Researcher: The target is a bacterial YdhG-like domain-containing protein, possibly just one domain of it: MRAAIRSVVPPEATETISYGMPAFKHKGVLVWFAAFSDHCSLFPTASVIQAFKNELKGFHTSKGTIHFPTDKPLPTALVKKLVKARVAQHESKKQP

The starting design is an 85-residue minibinder: QSLAERRVARQVREFIPVAAEIDPEGGRAFERIYRASSSPLEAARRILEEARRTHPDMALVFARQLRKVATVVEHGDGTFSLRLN

Here is the predicted structure of the unmutated complex.
């Protein structure tokens, strides 16, 4: 997952810890992710999940969250699409 | 107030903007609870209980961060007890 995210973010994007979670940051946090004892979560935000709701059918989602078993990671192509949407949102956030 | 209370207050204040970026409706709900609460400990408990119902994976993250600065016990009915250390 980390390498897939790196492949679609600008080269200036950084990996950081945001509220105790690994995250990728470029003009704000793009996504957060967390590991728990029996599952993992990706937090691409509610707006991104809504935008991709048809492609996320069959996945366990909640408000702003994708929940998946540790031994069944999300498809790489799906992760790339979600992160690209976040990059696009942040690129369009010209400085006010 | 005490150092322990300030540490809890910081965890709440740092959680709410992250939650709002992930889901603005959730962030607004947590902000309303924060403003309605009389102490940092009450705010943390109430926000954690609300998140447990509506944003369960964010609640797990919040509980993890709160446990760095307080005692956090989850009960079988989804309520929490928080105690300063």
């Amino acid at each position: 997952m980390r390498a897939a995210i790196r492949s679609v973010v600008p080269p200036e994007a950084t990996e950081t810890i945001s509220y105790g979670m690994p995250a990728f940051k470029h003009k704000g946090v793009l996504v957060w992710f967390a590991a728990f004892s029996d599952h993992c979560s990706l937090f691409p935000t509610a707006s991104v999940i809504q935008a991709f709701k048809n492609e996320l059918k069959g996945f366990h989602t909640s408000k702003g969250t994708i929940h998946f078993p540790t031994d069944k990671p999300l498809p790489t192509a799906l992760v790339k699409k979600l992160v690209k949407a976040r990059v696009a949102q942040h690129e369009s956030k010209k400085q006010p | 107030q005490s150092l322990a209370e300030r540490r809890v207050a910081r965890q709440v204040r740092e959680f709410i903007p992250v939650a709002a970026e992930i889901d603005p409706e959730g962030g607004r709900a947590f902000e309303r609870i924060y403003r309605a609460s009389s102490s940092p400990l009450e705010a943390a408990r109430r926000i954690l209980e609300e998140a447990r119902r509506t944003h369960p994976d964010m609640a797990l993250v919040f509980a993890r961060q709160l446990r760095k600065v307080a005692t956090v016990v989850e009960h079988g009915d989804g309520t929490f007890s928080l105690r300063l250390n």

Where does it sit?

Modeller: Its first and fourth helices lie across target strands bearing W32, H39, S41 and F43, and reach loop residues such as Y19 and F36. Every structure and binding effect here is computed, not measured. Each mutant is built on, and compared with, the best design so far.

Researcher: If we make I22H and F62Y, do we lose predicted affinity?

Modeller: Yes, it falls sharply, and the binder cannot be placed reliably. I22 sat against target W32, F43 and G64, and F62 against target Y19. Both changes add polar groups to greasy contacts, which may be costly.

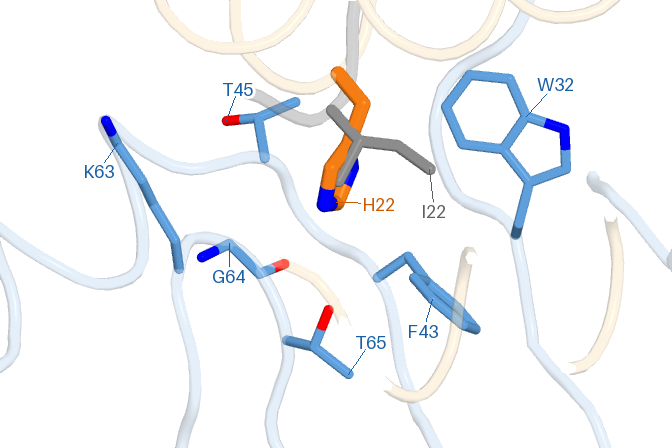
I22H near target W32, F43 and G64, with the old side chain gray, the new one orange and target residues blue. Dashes in these pictures mark polar contacts in a single prediction; the description keeps to bonds found in a majority of the models.

Researcher: True or false: E21N with M58F would cost predicted binding.

Modeller: True, a great deal. N21 still touches target W32 but loses the salt bridge to target R86. The bulkier F58 reaches target M21 as well as F43, while binder Q11 loses its hydrogen bonds to target Y19, suggesting a shifted fit.

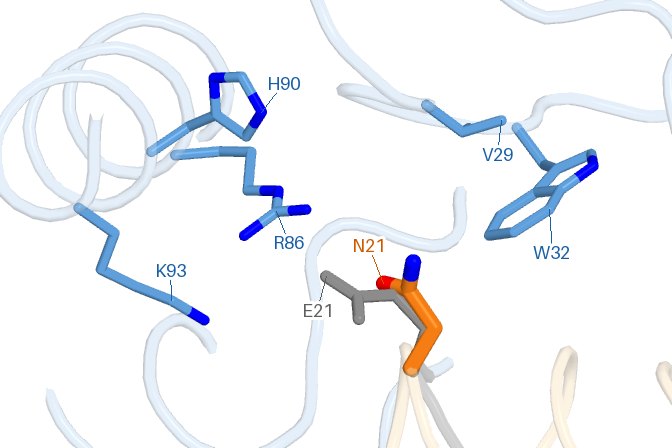
E21N with target V29, W32 and R86.

Researcher: What's the predicted effect of D57Q with Q65M?

Modeller: Positive. In the fourth helix, Q57 keeps the hydrogen bonds to target H39 and S41 and trades the one to H67 for packing. M65 adds target G20 to its contact with Y19. Shedding a charge in a packed spot could help, as could the greasier methionine. Both carry forward.

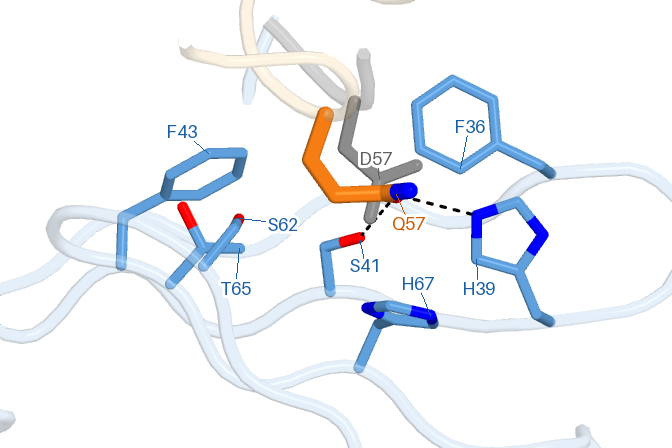
D57Q among target H39, S41, F43 and H67.

Researcher: Is D23V with V61M harmful or helpful?

Modeller: Very harmful, the predictions say, with no dependable docking. Loop residue D23 touched target A46, and V61 fitted against target Y19 and M21, where methionine may be too long.

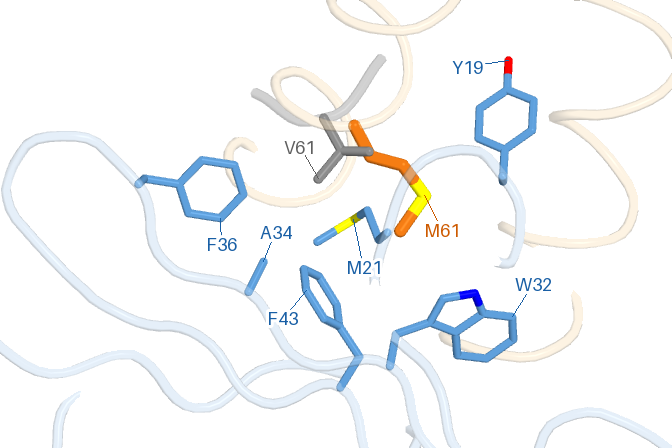
V61M with target Y19, M21 and F36.

Researcher: Is the T54E, F62V mutant predicted to bind less well than the best design so far?

Modeller: Yes, far less well, and its placement is uncertain. T54, in the third helix, only grazed target K63. Valine may be too short to replace F62 against target Y19, though either change could be responsible.

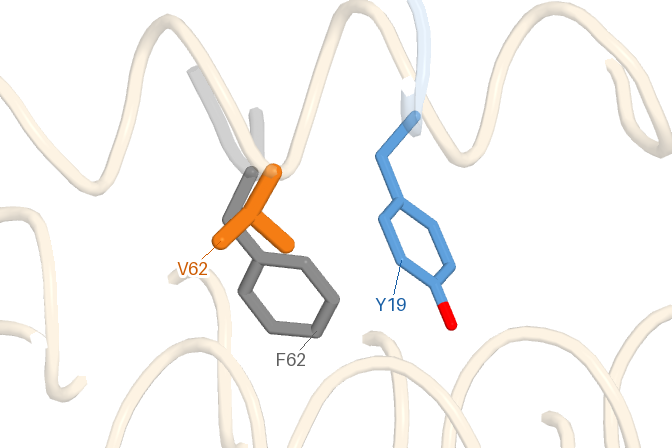
F62V beside target Y19.

Researcher: If we make Q11I and E21L, does modelled affinity drop?

Modeller: Yes, steeply. L21 rests on target W32 and R86 without the salt bridge. Isoleucine's side chain cannot hydrogen-bond, and position 11 lets go of target Y19, as do binder F15, V61 and F62.

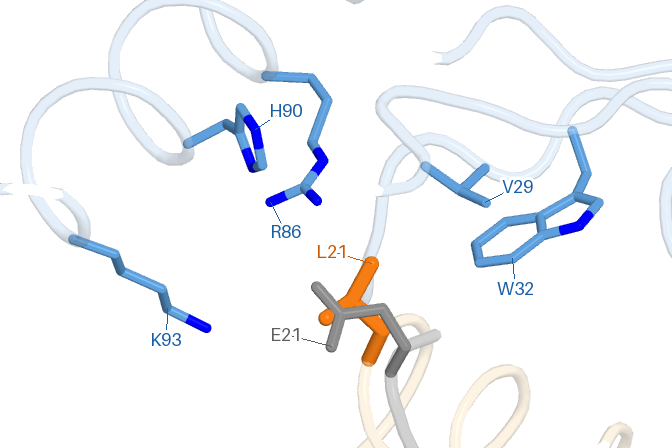
E21L with target W32 and R86.

Researcher: True or false: E21V with M58L would cost predicted binding.

Modeller: False; it gains binding. V21 stays on target W32, and L58 packs against target F43, which methionine had been only brushing. That firmer hydrophobic contact may contribute, and the salt bridge to target R86 appears dispensable. Both changes carry forward.

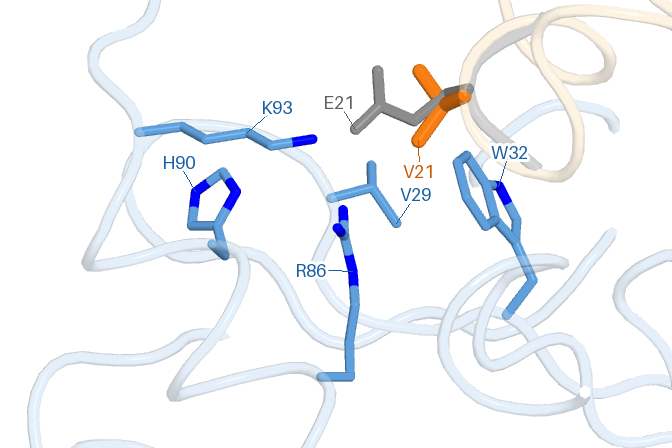
E21V near target V29, W32 and R86.

Researcher: What's the computed effect of V61L with F62A?

Modeller: Negative, strongly, with no trustworthy complex. Both residues met target Y19. Leucine may crowd the space beside target M21, while alanine removes an aromatic ring.

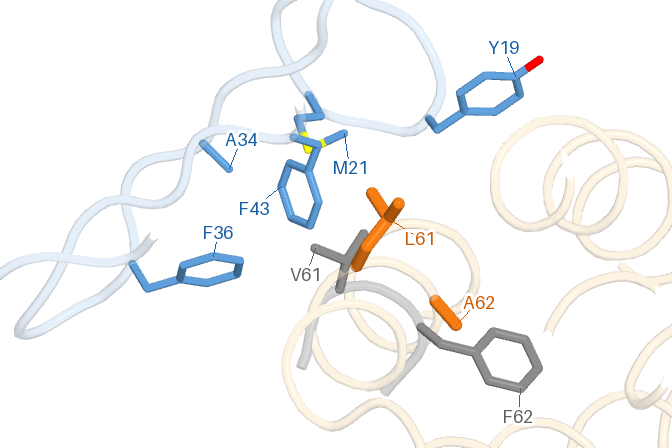
V61L and F62A with target Y19 and M21.

Researcher: Is L58W with R64I harmful or helpful?

Modeller: Severely harmful in the model, which finds no convincing arrangement. Tryptophan may overfill leucine's place on target F43, and isoleucine cannot replace R64's hydrogen bond to the backbone of target A35.

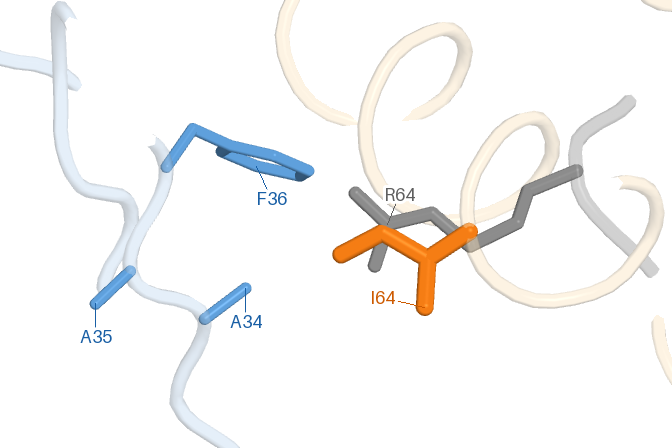
R64I beside target A34, A35 and F36.

Researcher: Should the V18W, Q57Y mutant bind less well than the best design so far?

Modeller: Yes, far less well by prediction, and its position is unresolved. V18 touched target W32, and Q57 hydrogen-bonded to target H39 and S41. Large rings may not fit these spaces.

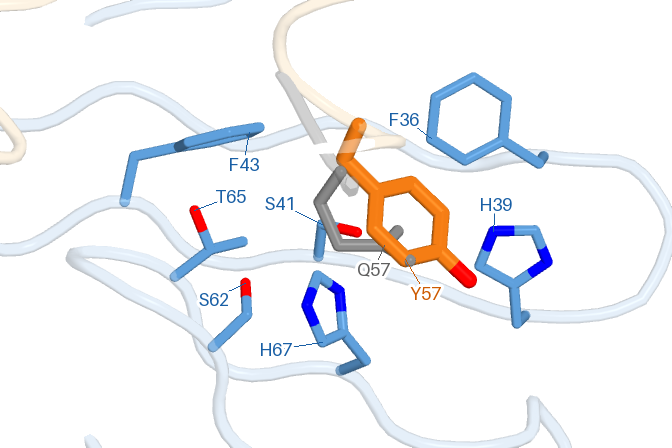
Q57Y among target H39, S41, F43 and H67.

Researcher: If we make E14Y and P56Q, do we lose predicted affinity?

Modeller: Yes, a lot. Y14 adds target S18 to its contact with Y19, but binder Q11's hydrogen bonds and F15's packing there disappear. Q56 also gives up proline's contact with target S62.

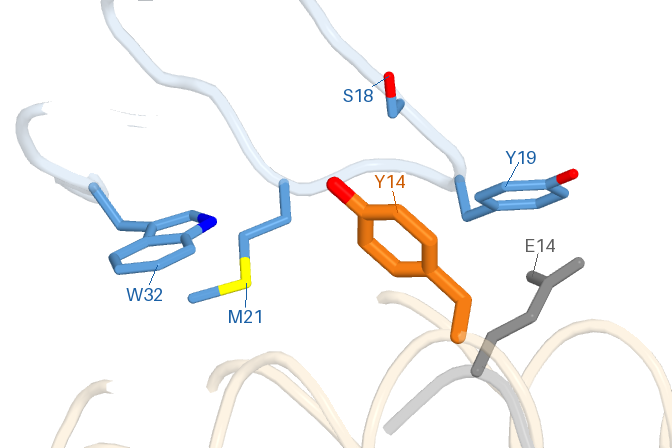
E14Y next to target S18 and Y19.

Researcher: True or false: I22M with R64K would cost modelled binding.

Modeller: True, heavily, and no clear docking emerges. Methionine lacks isoleucine's branched shape against target W32 and F43, and lysine may not reproduce arginine's reach to target A35. Similar chemistry seems insufficient for at least one of them.

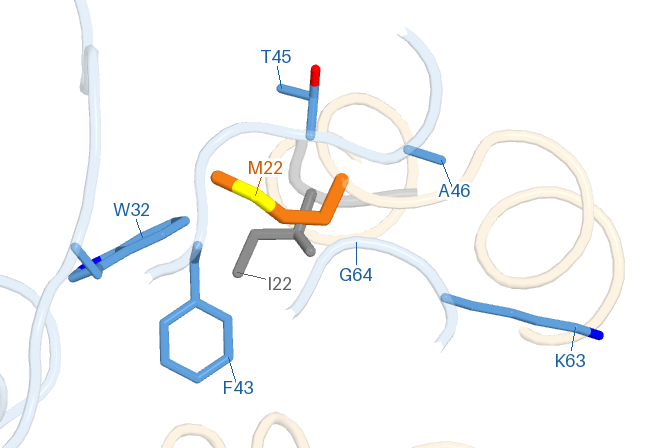
I22M with target W32, F43 and A46.

Researcher: What's the predicted effect of L58M with F62I?

Modeller: Neutral. M58 still contacts target F43, I62 only skims target Y19, and binder Q11 keeps its backbone hydrogen bond there while losing the other. So a ring at 62 seems optional. We keep L58 and F62.

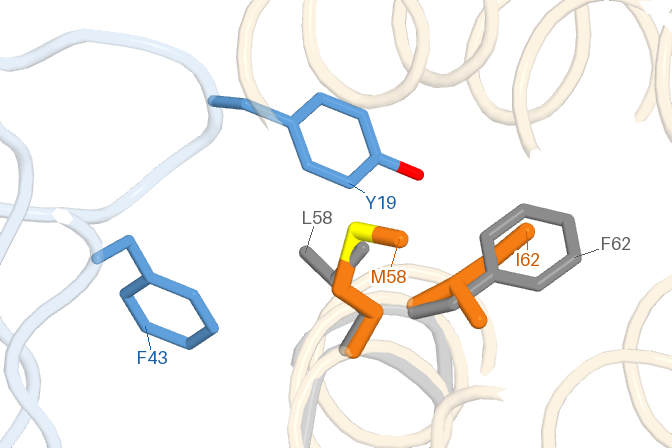
L58M and F62I with target F43 and Y19.

Researcher: Is V18L with R64Q harmful or helpful?

Modeller: Very harmful, according to the prediction. L18 reaches target M21 as well as W32, but binder Q11 and F15 lose their hold on target Y19. Q64 stays on target F36 without the hydrogen bond to A35.

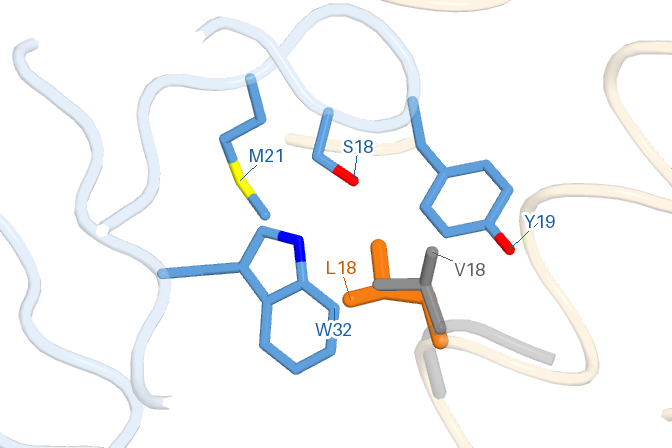
V18L with target Y19, M21 and W32.

Researcher: Is the F15V, V18D mutant expected to bind less well than the best design so far?

Modeller: Yes, much less well. V15 still meets target Y19, and D18 hydrogen-bonds to target S18 and W32. Those bonds may not repay burying a charge, and binder Q11's bonds to target Y19 vanish again.

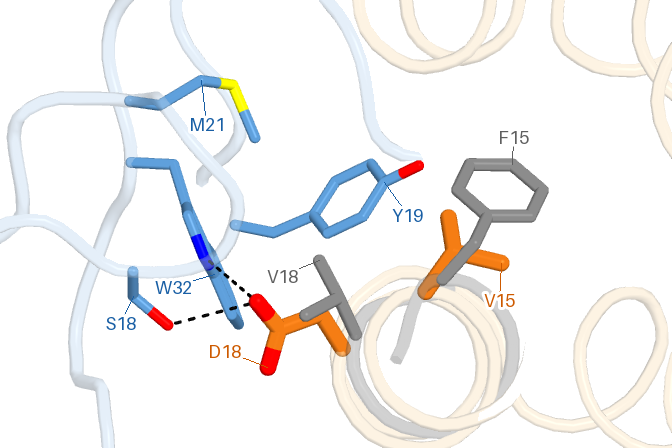
V18D and F15V near target S18, Y19 and W32.

Researcher: If we make I22F and L58N, does computed affinity fall?

Modeller: Yes, greatly, leaving no credible placement. Both residues lay against target F43. Phenylalanine may be too bulky there, or asparagine too polar.

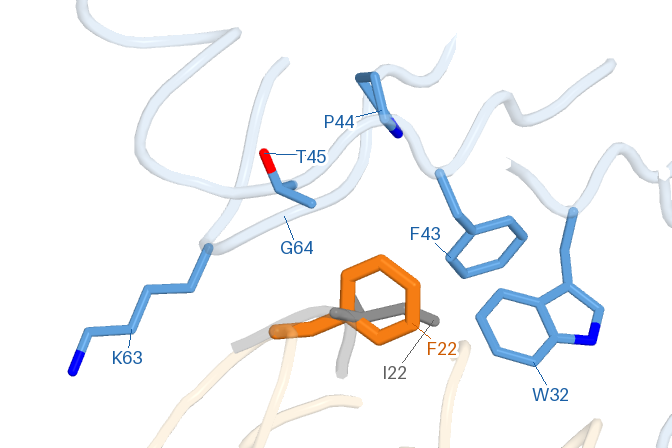
I22F among target W32, F43 and G64.

Researcher: True or false: V18A with M65E would cost predicted binding.

Modeller: True, by a wide margin. A18 still touches target W32 with a smaller side chain, while E65 loses target G20 and puts a charge beside Y19. Binder Q11's hydrogen bonds go too, though the contacts don't show why.

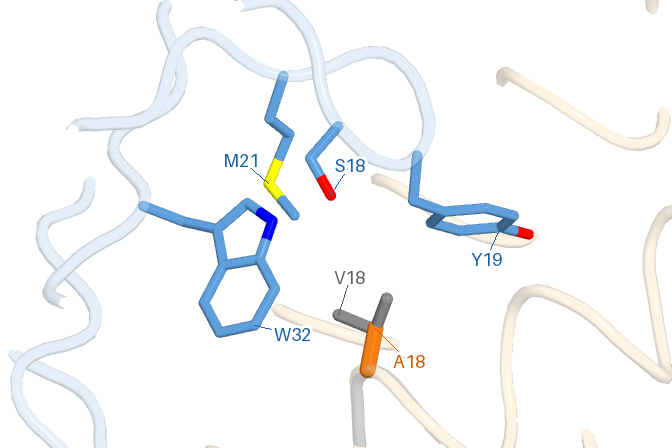
V18A with target Y19, M21 and W32.

Researcher: What's the modelled effect of P56V with L60F?

Modeller: Negative, markedly, with no reliable bound structure. P56 touched target S62, and L60 lay on target F36. Losing proline's rigidity or adding a ring could disturb the fourth helix, but these contacts cannot settle it.

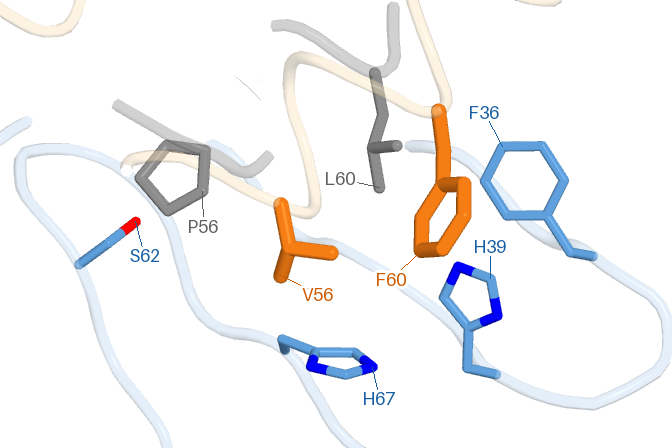
L60F and P56V near target F36 and S62.

Researcher: Which design comes out best overall?

Modeller: The one with E21V, D57Q, M58L and Q65M, whose interface is confidently predicted: QSLAERRVARQVREFIPVAAVIDPEGGRAFERIYRASSSPLEAARRILEEARRTHPQLALVFARMLRKVATVVEHGDGTFSLRLN

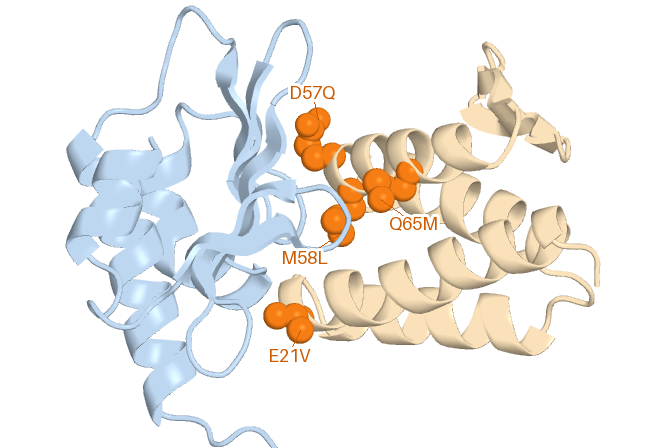
The whole final complex, target pale blue and binder pale orange, with side chains that differ from the start as orange spheres.

Researcher: So what does this target want from a binder?

Modeller: The predictions favor moderately sized hydrophobic side chains on its aromatic residues: binder V18, V21 and I22 on target W32, I22 and L58 on target F43, and L60 on target F36. Binder E14, F15, V61, F62 and M65 surround target Y19, with some latitude at 62.

They also favor polar anchors: binder Q11 to target Y19, Q57 to target H39 and S41, R64 to the backbone of target A35, and I22's backbone to that of target A46.

Since the changes come in pairs, single-position rules are inferences. Still, the predictions argue against extra bulk at binder positions 18, 22, 58 and 61, against polar or charged groups in the hydrophobic contacts, and against gaining new contacts at the expense of Q11's hold on target Y19.